The target was a DUF1801 domain-containing protein from Verrucomicrobiota, possibly a single domain of it: MKAAPDVTTPTAYLAALPPERKAALTTLHRAIRQAVPKLKPGMCHGMIGYGIGPYKTKSGCSGEWFKVGLANQKNNLALYICSVDADSRYLVEREAHRLGKVSCGKSCIRFKKLEQLDLDVALELVKEAATLPMLGV

The starting binder was a nanobody, numbered sequentially along its chain: QVQLQESGGGLVQAGGSLRLSCAASGTTVSINSMGWYRQAPGKEREFVATISDEGITAYADSVKGRFTISRDNAKNTVYLQMNSLKPEDTAVYYCAVWIMDDGLSSYWGQGTQVTVSS

The predicted pose of the binder on its target:
């Protein structure tokens, strides 16, 4: 579910969630802030973004994006890690086998309950992503 | 033309220390993410440490607390201080830079061998 029009902060976004989703995303939000305190959180594209800044694709598309993102979605929770390593491997794909009982795209980790996510591995990737350029995917 | 030159590798006994250096030309280390990777024989190249343009660092779990990445902007050089070395750290160590230009590109040095004897 996208944030309501008057939701302008991560705190307000989390407060508006149903109890189970709120508890899960609040735990993740706190863990991310502790792991990468220099990546300031904010609202971006209807979700919580960490390290929000400008991006530009090779095709010339531009706008704002984030290094790490956290979202409540209709059927799942999502953690976005928007980075590639020096071998051009998406971090999420590279470590998908270690992330738990989750569904992974290139930059997105989807899960229904926090217990399905290997949080320690996810935080390793969050810390690595904080040091890398943003992809803007 | 971006070029990275690693130095400082060698043979060291377990428990010892080495400092690797990566001198950059054709780019400025203070405005780019820089990192160290390593590759042991028969293994995939693996992440060791990275440092962002803002000084945020990240480390692989296997080296955390023992290795420190840093840079000297005046010398346009990135370092990897390796303490408490173990035989498992034996690998070729590569310096890398990520450059955002027309899209994202990464560049590698030629590597420097680190051998840790038991």
């Amino acid at each position: 579910m996208k944030a309501a029009p008057d939701v302008t902060t991560p705190t307000a976004y989390l407060a508006a969630l149903p109890p189970e989703r709120k508890a899960a995303l609040t735990t993740l939000h706190r863990a991310i802030r502790q792991a990468v305190p220099k990546l300031k959180p904010g609202m971006c594209h209807g979700m919580i973004g960490y390290g929000i800044g400008p991006y530009k694709t090779k095709s010339g598309c531009s706008g704002e994006w984030f290094k790490v993102g956290l979202a409540n979605q209709k059927n799942n929770l999502a953690l976005y890690i928007c980075s590639v390593d020096a071998d051009s491997r998406y971090l999420v794909e590279r470590e998908a086998h270690r992330l738990g009982k989750v569904s992974c795209g290139k930059s997105c980790i989807r899960f229904k309950k926090l217990e399905q996510l290997d949080l320690d591995v996810a935080l390793e990737l969050v810390k690595e992503a904080a040091t890398l350029p943003m992809l803007g995917v | 033309q971006v070029q990275l030159q690693e130095s400082g590798g060698g043979l060291v006994q377990a428990g010892g220390s080495l400092r690797l250096s990566c001198a950059a030309s054709g780019t400025t280390v203070s405005i780019n993410s820089m990192g160290w990777y390593r590759q042991a024989p028969g293994k995939e190249r693996e992440f060791v440490a990275t440092i962002s343009d803002e000084g945020i660092t990240a480390y692989a779990d296997s080296v955390k607390g023992r290795f420190t990445i840093s840079r000297d902007n005046a010398k346009n050089t990135v370092y990897l201080q390796m303490n408490s070395l173990k035989p498992e750290d034996t690998a070729v160590y590569y310096c890398a830079v990520w450059i955002m230009d027309d899209g994202l590109s990464s560049y590698w040095g030629q590597g420097t061998q680190v051998t840790v004897s038991s």

The site on the target comprised a loop carrying D85, A86, D87 and R89, a helix running through E124, K127, E128 and T131, and the following loop residues L132 and P133. Binder framework residues Y37, E44, R45 and W108 met the first loop, and F47 lay against the helix. S33 of CDR1 and much of CDR2 gathered around target T131, while CDR3 reached across target A86 and P133.

Nothing here was measured, and every structure and outcome is a prediction. Each mutant was built on the best design so far, called the reference, and compared with it.

## Mutant 1: D53R, I56L, S106P

The combination of D53R, I56L and S106P ranked far worse than the starting design, and no reliable complex could be modelled. In CDR2, D53 had made no lasting target contact, while I56 had rested against target K38 and T131. In CDR3, S106 had hydrogen-bonded to the backbone of target A86. Proline lacks that hydroxyl and constrains the backbone, but the loss could not be assigned to any one mutation.

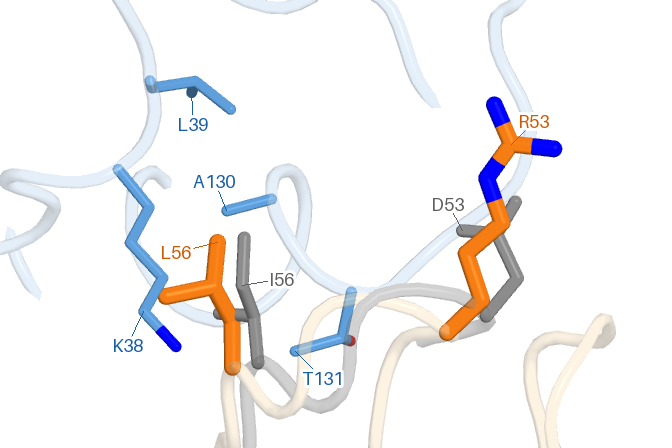
Binder mutations I56L and D53R with target K38, L39, A130 and T131, showing old side chains in gray, new ones in orange and target residues in blue. The close-ups each come from a single predicted structure, whose polar contacts are dashed; the text follows the consensus of the predictions, so the two can differ.

## Mutant 2: I51R

I51R, in CDR2, was expected to reduce affinity sharply and gave no dependable binding pose. I51 had only grazed target T131, so lost contacts hardly explained the result. This position usually points into a nanobody's core, where a charged arginine might disturb the support for CDR2.

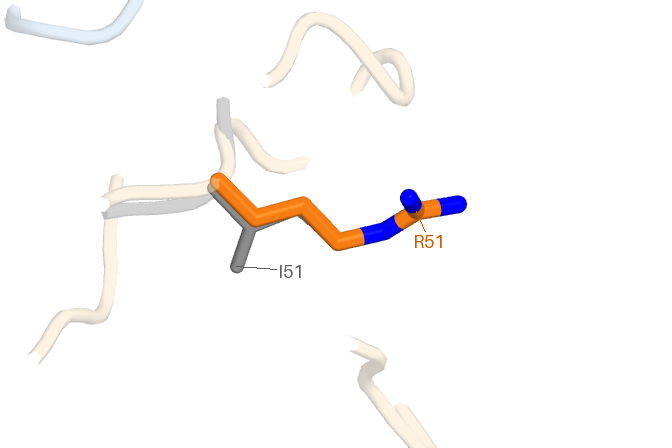
Binder mutation I51R, with no target residue near enough to be drawn.

## Mutant 3: T50S

With T50S, the design ranked worse. Serine kept this CDR2 position's hydrogen bond to target T131 and also lay against that residue. Elsewhere, binder Y37 lost its packing and backbone hydrogen bond with target A86 and bonded to target E128, while binder W108 gained a hydrogen bond to target D87. Threonine's methyl group may have helped to hold the original arrangement. The starting design remained the reference.

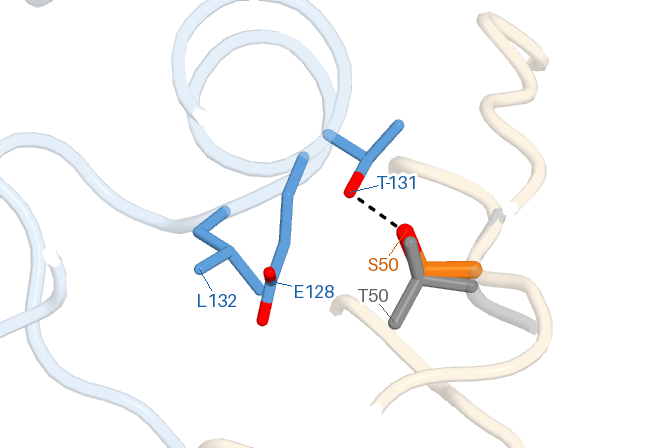
Binder mutation T50S with target E128, T131 and L132.

## Mutant 4: D102N

D102N ranked better and became the reference. This CDR3 residue made only glancing contact with target K58 both before and after, so the contacts did not account for the gain. Asparagine is close to aspartate in size but uncharged. Despite the nearby lysine, the acid had formed no salt bridge, and its charge may have brought more cost than benefit.

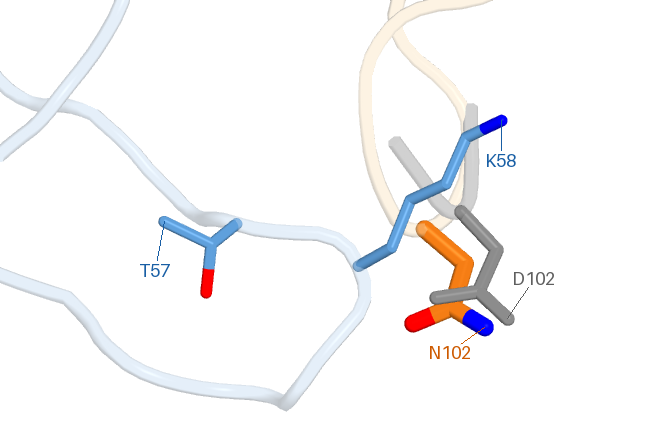
Binder mutation D102N with target T57 and K58.

## Mutant 5: S33Y

A large drop in predicted affinity followed S33Y, which could not be placed on the target with confidence. The small serine in CDR1 had hydrogen-bonded to the backbone of target T131. Tyrosine also has a hydroxyl, but carries it beyond a bulky ring that probably could not fit so close to the target's main chain.

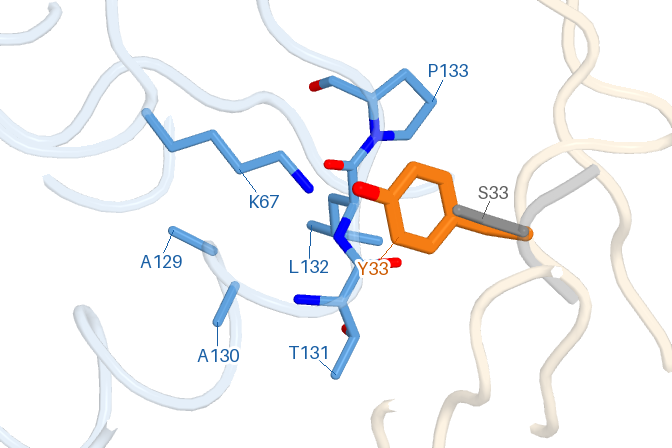
Binder mutation S33Y, overlaid on the reference pose, with target K67 and A129 through P133.

## Mutant 6: S52G

S52G was expected to enhance affinity and joined D102N in the reference. Serine had rested against target T131, which glycine scarcely reached. However, two CDR2 neighbours recovered contacts seen in the starting design: I56 with target T131, and A58 with target E128. Removing the side chain may have given CDR2 the room or flexibility to settle against the helix.

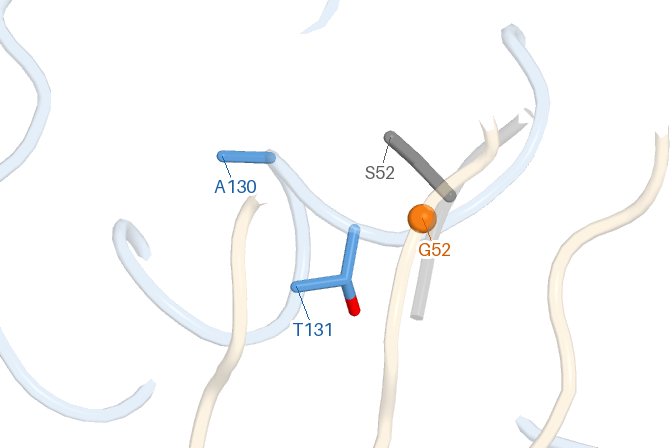
Binder mutation S52G with target A130 and T131.

## Mutant 7: S33T, T50S, G52E

Together, S33T, T50S and G52E ranked far worse, leaving no credible model of the complex. All three positions had faced target T131, with S33 and T50 supplying hydrogen bonds. Threonine added a branch at 33, and glutamate put bulk and charge where glycine had been favored. Crowding was plausible, but T50S had already been unfavorable alone, and the separate effects were unresolved.

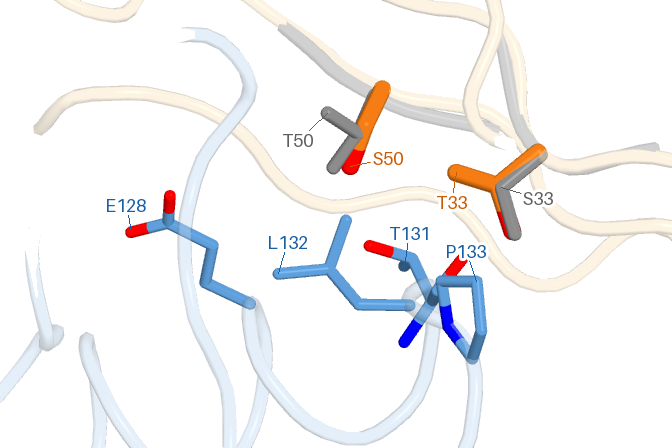
Binder mutations S33T and T50S, overlaid on the reference pose, with target E128, T131, L132 and P133.

## Mutant 8: S33G

S33G also ranked far worse than the reference. Glycine gave up the hydrogen bond to the backbone of target T131 and was left with marginal contact. Binder W98 also lost a hydrogen bond that it made in the reference to the backbone of target V84. Since glycine could not cause crowding, smallness alone seemed insufficient at 33, and the serine hydroxyl probably mattered.

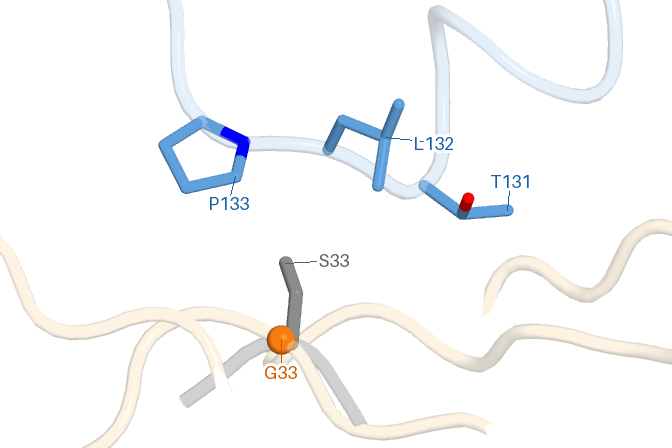
Binder mutation S33G with target T131, L132 and P133.

## Mutant 9: A58N

Predicted affinity fell steeply with A58N. Alanine in CDR2 had fitted against target K127 and E128, whereas asparagine touched only K127. Binder I56 gained contact with target A130, but the framework lost Y37's packing on target D85, along with E44's salt bridge and R45's backbone hydrogen bond to target R89. The larger, polar side chain may have shifted the binder on the helix and loosened the far side of the interface.

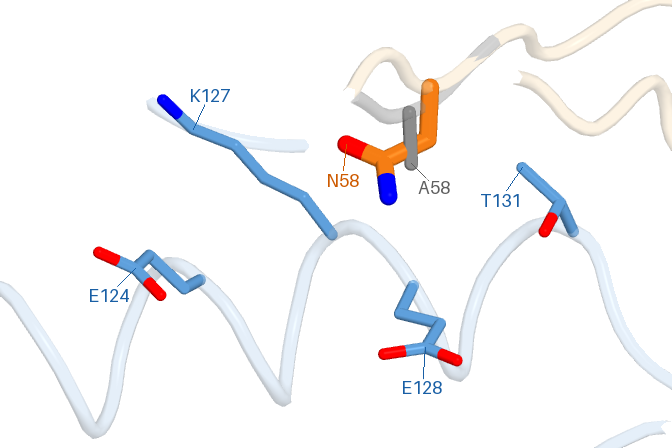
Binder mutation A58N with target E124, K127, E128 and T131.

## Mutant 10: I56Y

I56Y ranked about level with the reference and was not carried forward. Isoleucine had contacted target K38 and T131. Tyrosine instead spread over target V36, P37, K38 and A130 and hydrogen-bonded to the backbone of K38, as did binder E54 through its own backbone. Meanwhile, binder A58 lost contact with target K127, and binder W98 lost its bond to target V84. Position 56 appeared to have room for a ring, with the gains perhaps offset by these losses.

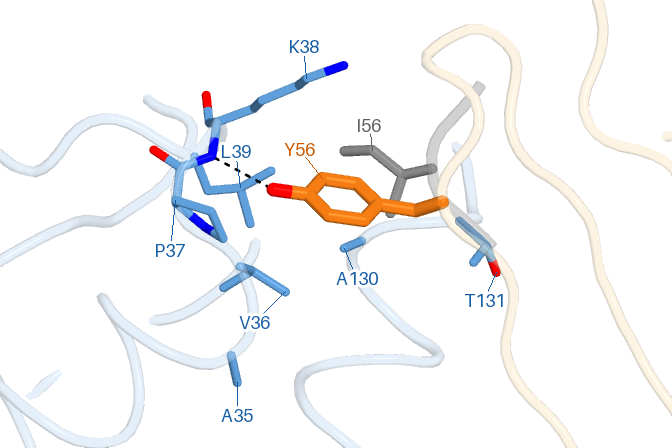
Binder mutation I56Y with target A35 through L39, A130 and T131.

## Mutant 11: N102E

N102E was expected to reduce affinity greatly. Like asparagine, glutamate only brushed target K58, and it formed no salt bridge. Binder I56 lost contact with target T131, a distant change that did little to explain so large an effect. With both aspartate and glutamate ranking below asparagine, position 102 seemed to disfavor negative charge.

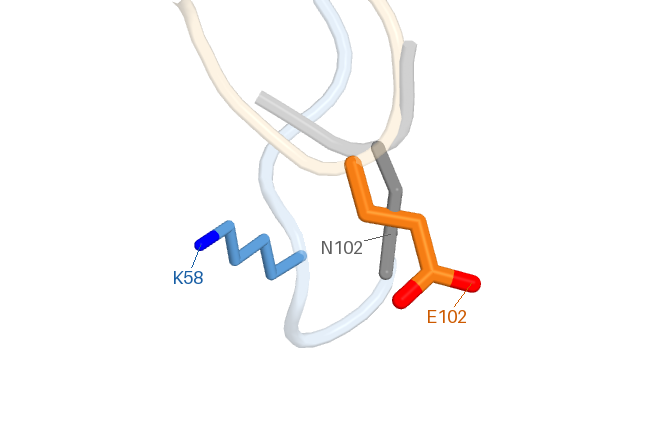
Binder mutation N102E with target K58.

## Mutant 12: S33L

The S33L mutant ranked far worse, and its position on the target was uncertain. Leucine was bulkier than serine and had no side-chain group able to bond to the backbone of target T131. Taken with tyrosine and glycine, it suggested that this position needed both small size and a well-placed hydroxyl.

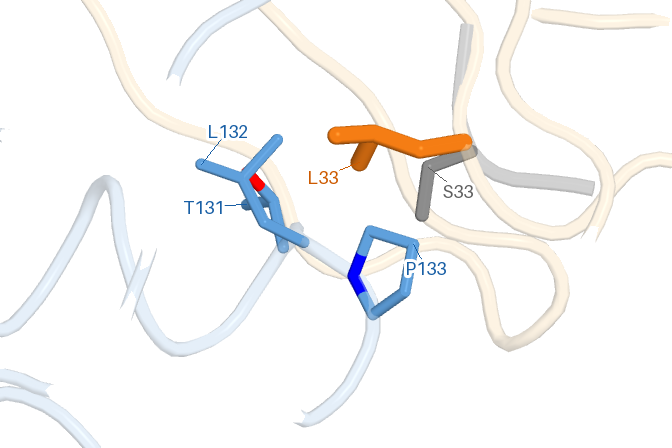
Binder mutation S33L, overlaid on the reference pose, with target T131, L132 and P133.

## Mutant 13: S33Y, I51L, S106Q

Combining S33Y, I51L and S106Q gave a far worse ranking and no trustworthy pose. The mutations replaced the serines bonded to the backbones of target T131 and A86, and reshaped residue 51, which had hardly met the target. S33Y had been very damaging alone and could have accounted for the result, so little could be learned about the other two.

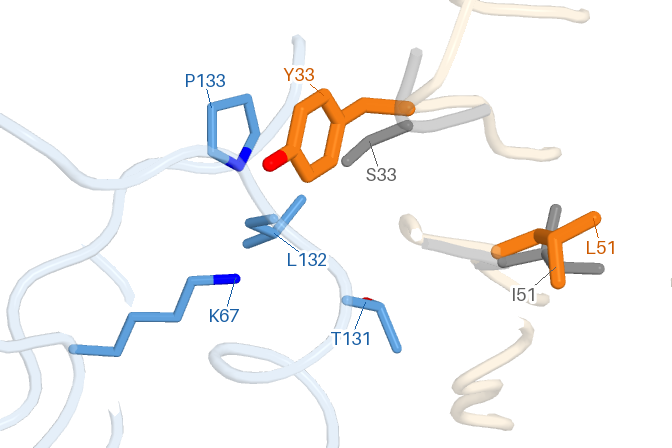
Binder mutations S33Y and I51L with target K67, T131, L132 and P133.

## Mutant 14: I56M, W98F, L104I

The set of I56M, W98F and L104I ranked better and was adopted as the reference. In CDR2, methionine kept contact with target K38 and exchanged T131 for V36 and A130. In CDR3, phenylalanine preserved tryptophan's packing against target D85, A86, L132 and P133, though it could not keep the hydrogen bond to V84. Isoleucine at 104 touched target L135 as well as P133.

Binder M100 also regained contact with target P133, while binder S106 lost its hydrogen bond to target A86. Improved nonpolar packing may have outweighed the lost bonds, but no single mutation could be credited.

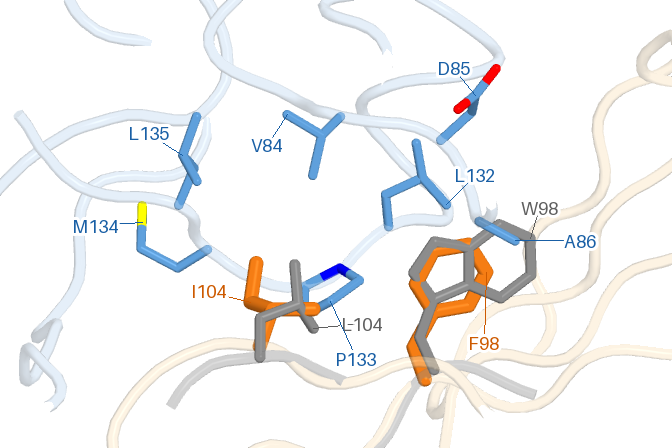
Binder mutations W98F and L104I with target V84 through A86 and L132 through L135.

## Mutant 15: T50L

T50L was expected to reduce affinity severely, and the complex could no longer be modelled reliably. Leucine removed the hydroxyl that had bonded to target T131 and added bulk. Serine had kept that bond at a smaller penalty, suggesting that both threonine's hydroxyl and its compact, branched shape suited the position.

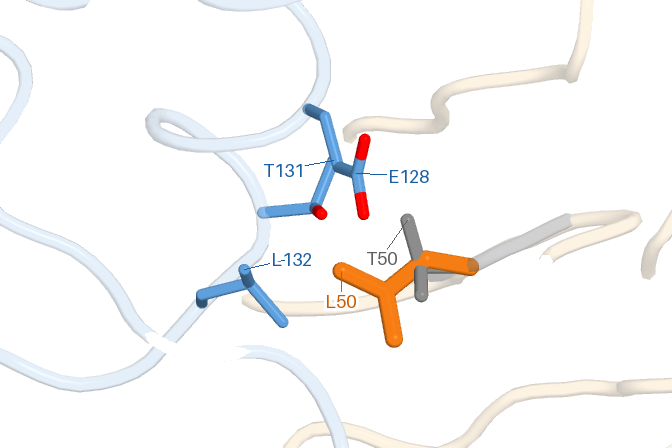
Binder mutation T50L, overlaid on the reference pose, with target E128, T131 and L132.

## Mutant 16: S106G

S106G ranked far worse. Serine had still packed against target A86, whereas glycine was nearly out of reach. The hydrogen bond was already absent from the reference, so the penalty more likely reflected lost packing or added flexibility at the end of CDR3.

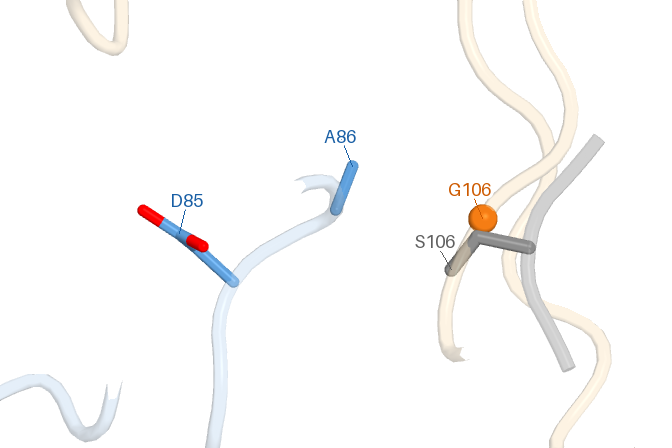
Binder mutation S106G with target D85 and A86.

## The resulting design

The best design was mutant 14, carrying S52G, I56M, W98F, D102N and L104I: QVQLQESGGGLVQAGGSLRLSCAASGTTVSINSMGWYRQAPGKEREFVATIGDEGMTAYADSVKGRFTISRDNAKNTVYLQMNSLKPEDTAVYYCAVFIMDNGISSYWGQGTQVTVSS

It ranked far better than the starting design, with a confidently predicted interface. In this model, binder N102 rested against target K58, and binder G103 made a backbone-to-backbone hydrogen bond with target K56.

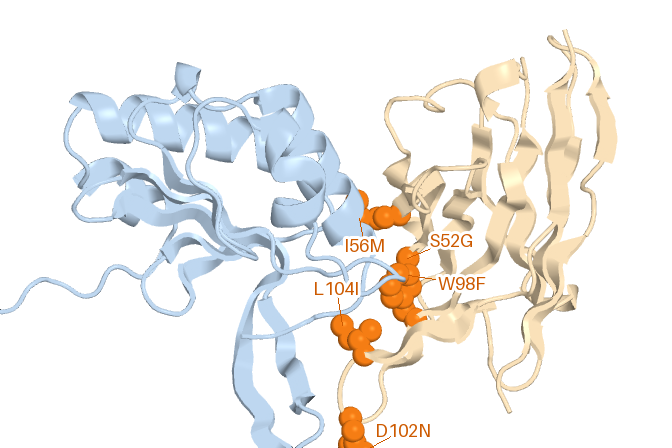
The final complex, with the target in pale blue, the binder in pale orange and the side chains that differ from the start as orange spheres.

## What the target asked of a binder

Around target T131, the predictions favored small, precisely placed binder residues: serine at 33 and threonine at 50 for hydrogen bonds, glycine at 52, and alanine at 58 against the helix. Position 56 had more room, accepting methionine or tyrosine toward target V36, K38 and A130.

In CDR3, the favored design covered the surface around target P133 with nonpolar F98, M100 and I104, and kept neutral N102 and a serine at 106 beside target A86. Framework Y37, F47 and W108 added aromatic packing, and R45 formed a salt bridge with target D87, although these positions were never varied.

The predictions argued against bulk or loss of the hydroxyl at 33 and 50, arginine at 51, asparagine at 58, an acid at 102 and glycine at 106. They favored keeping the close polar fit at target T131 while refining the nonpolar packing around it.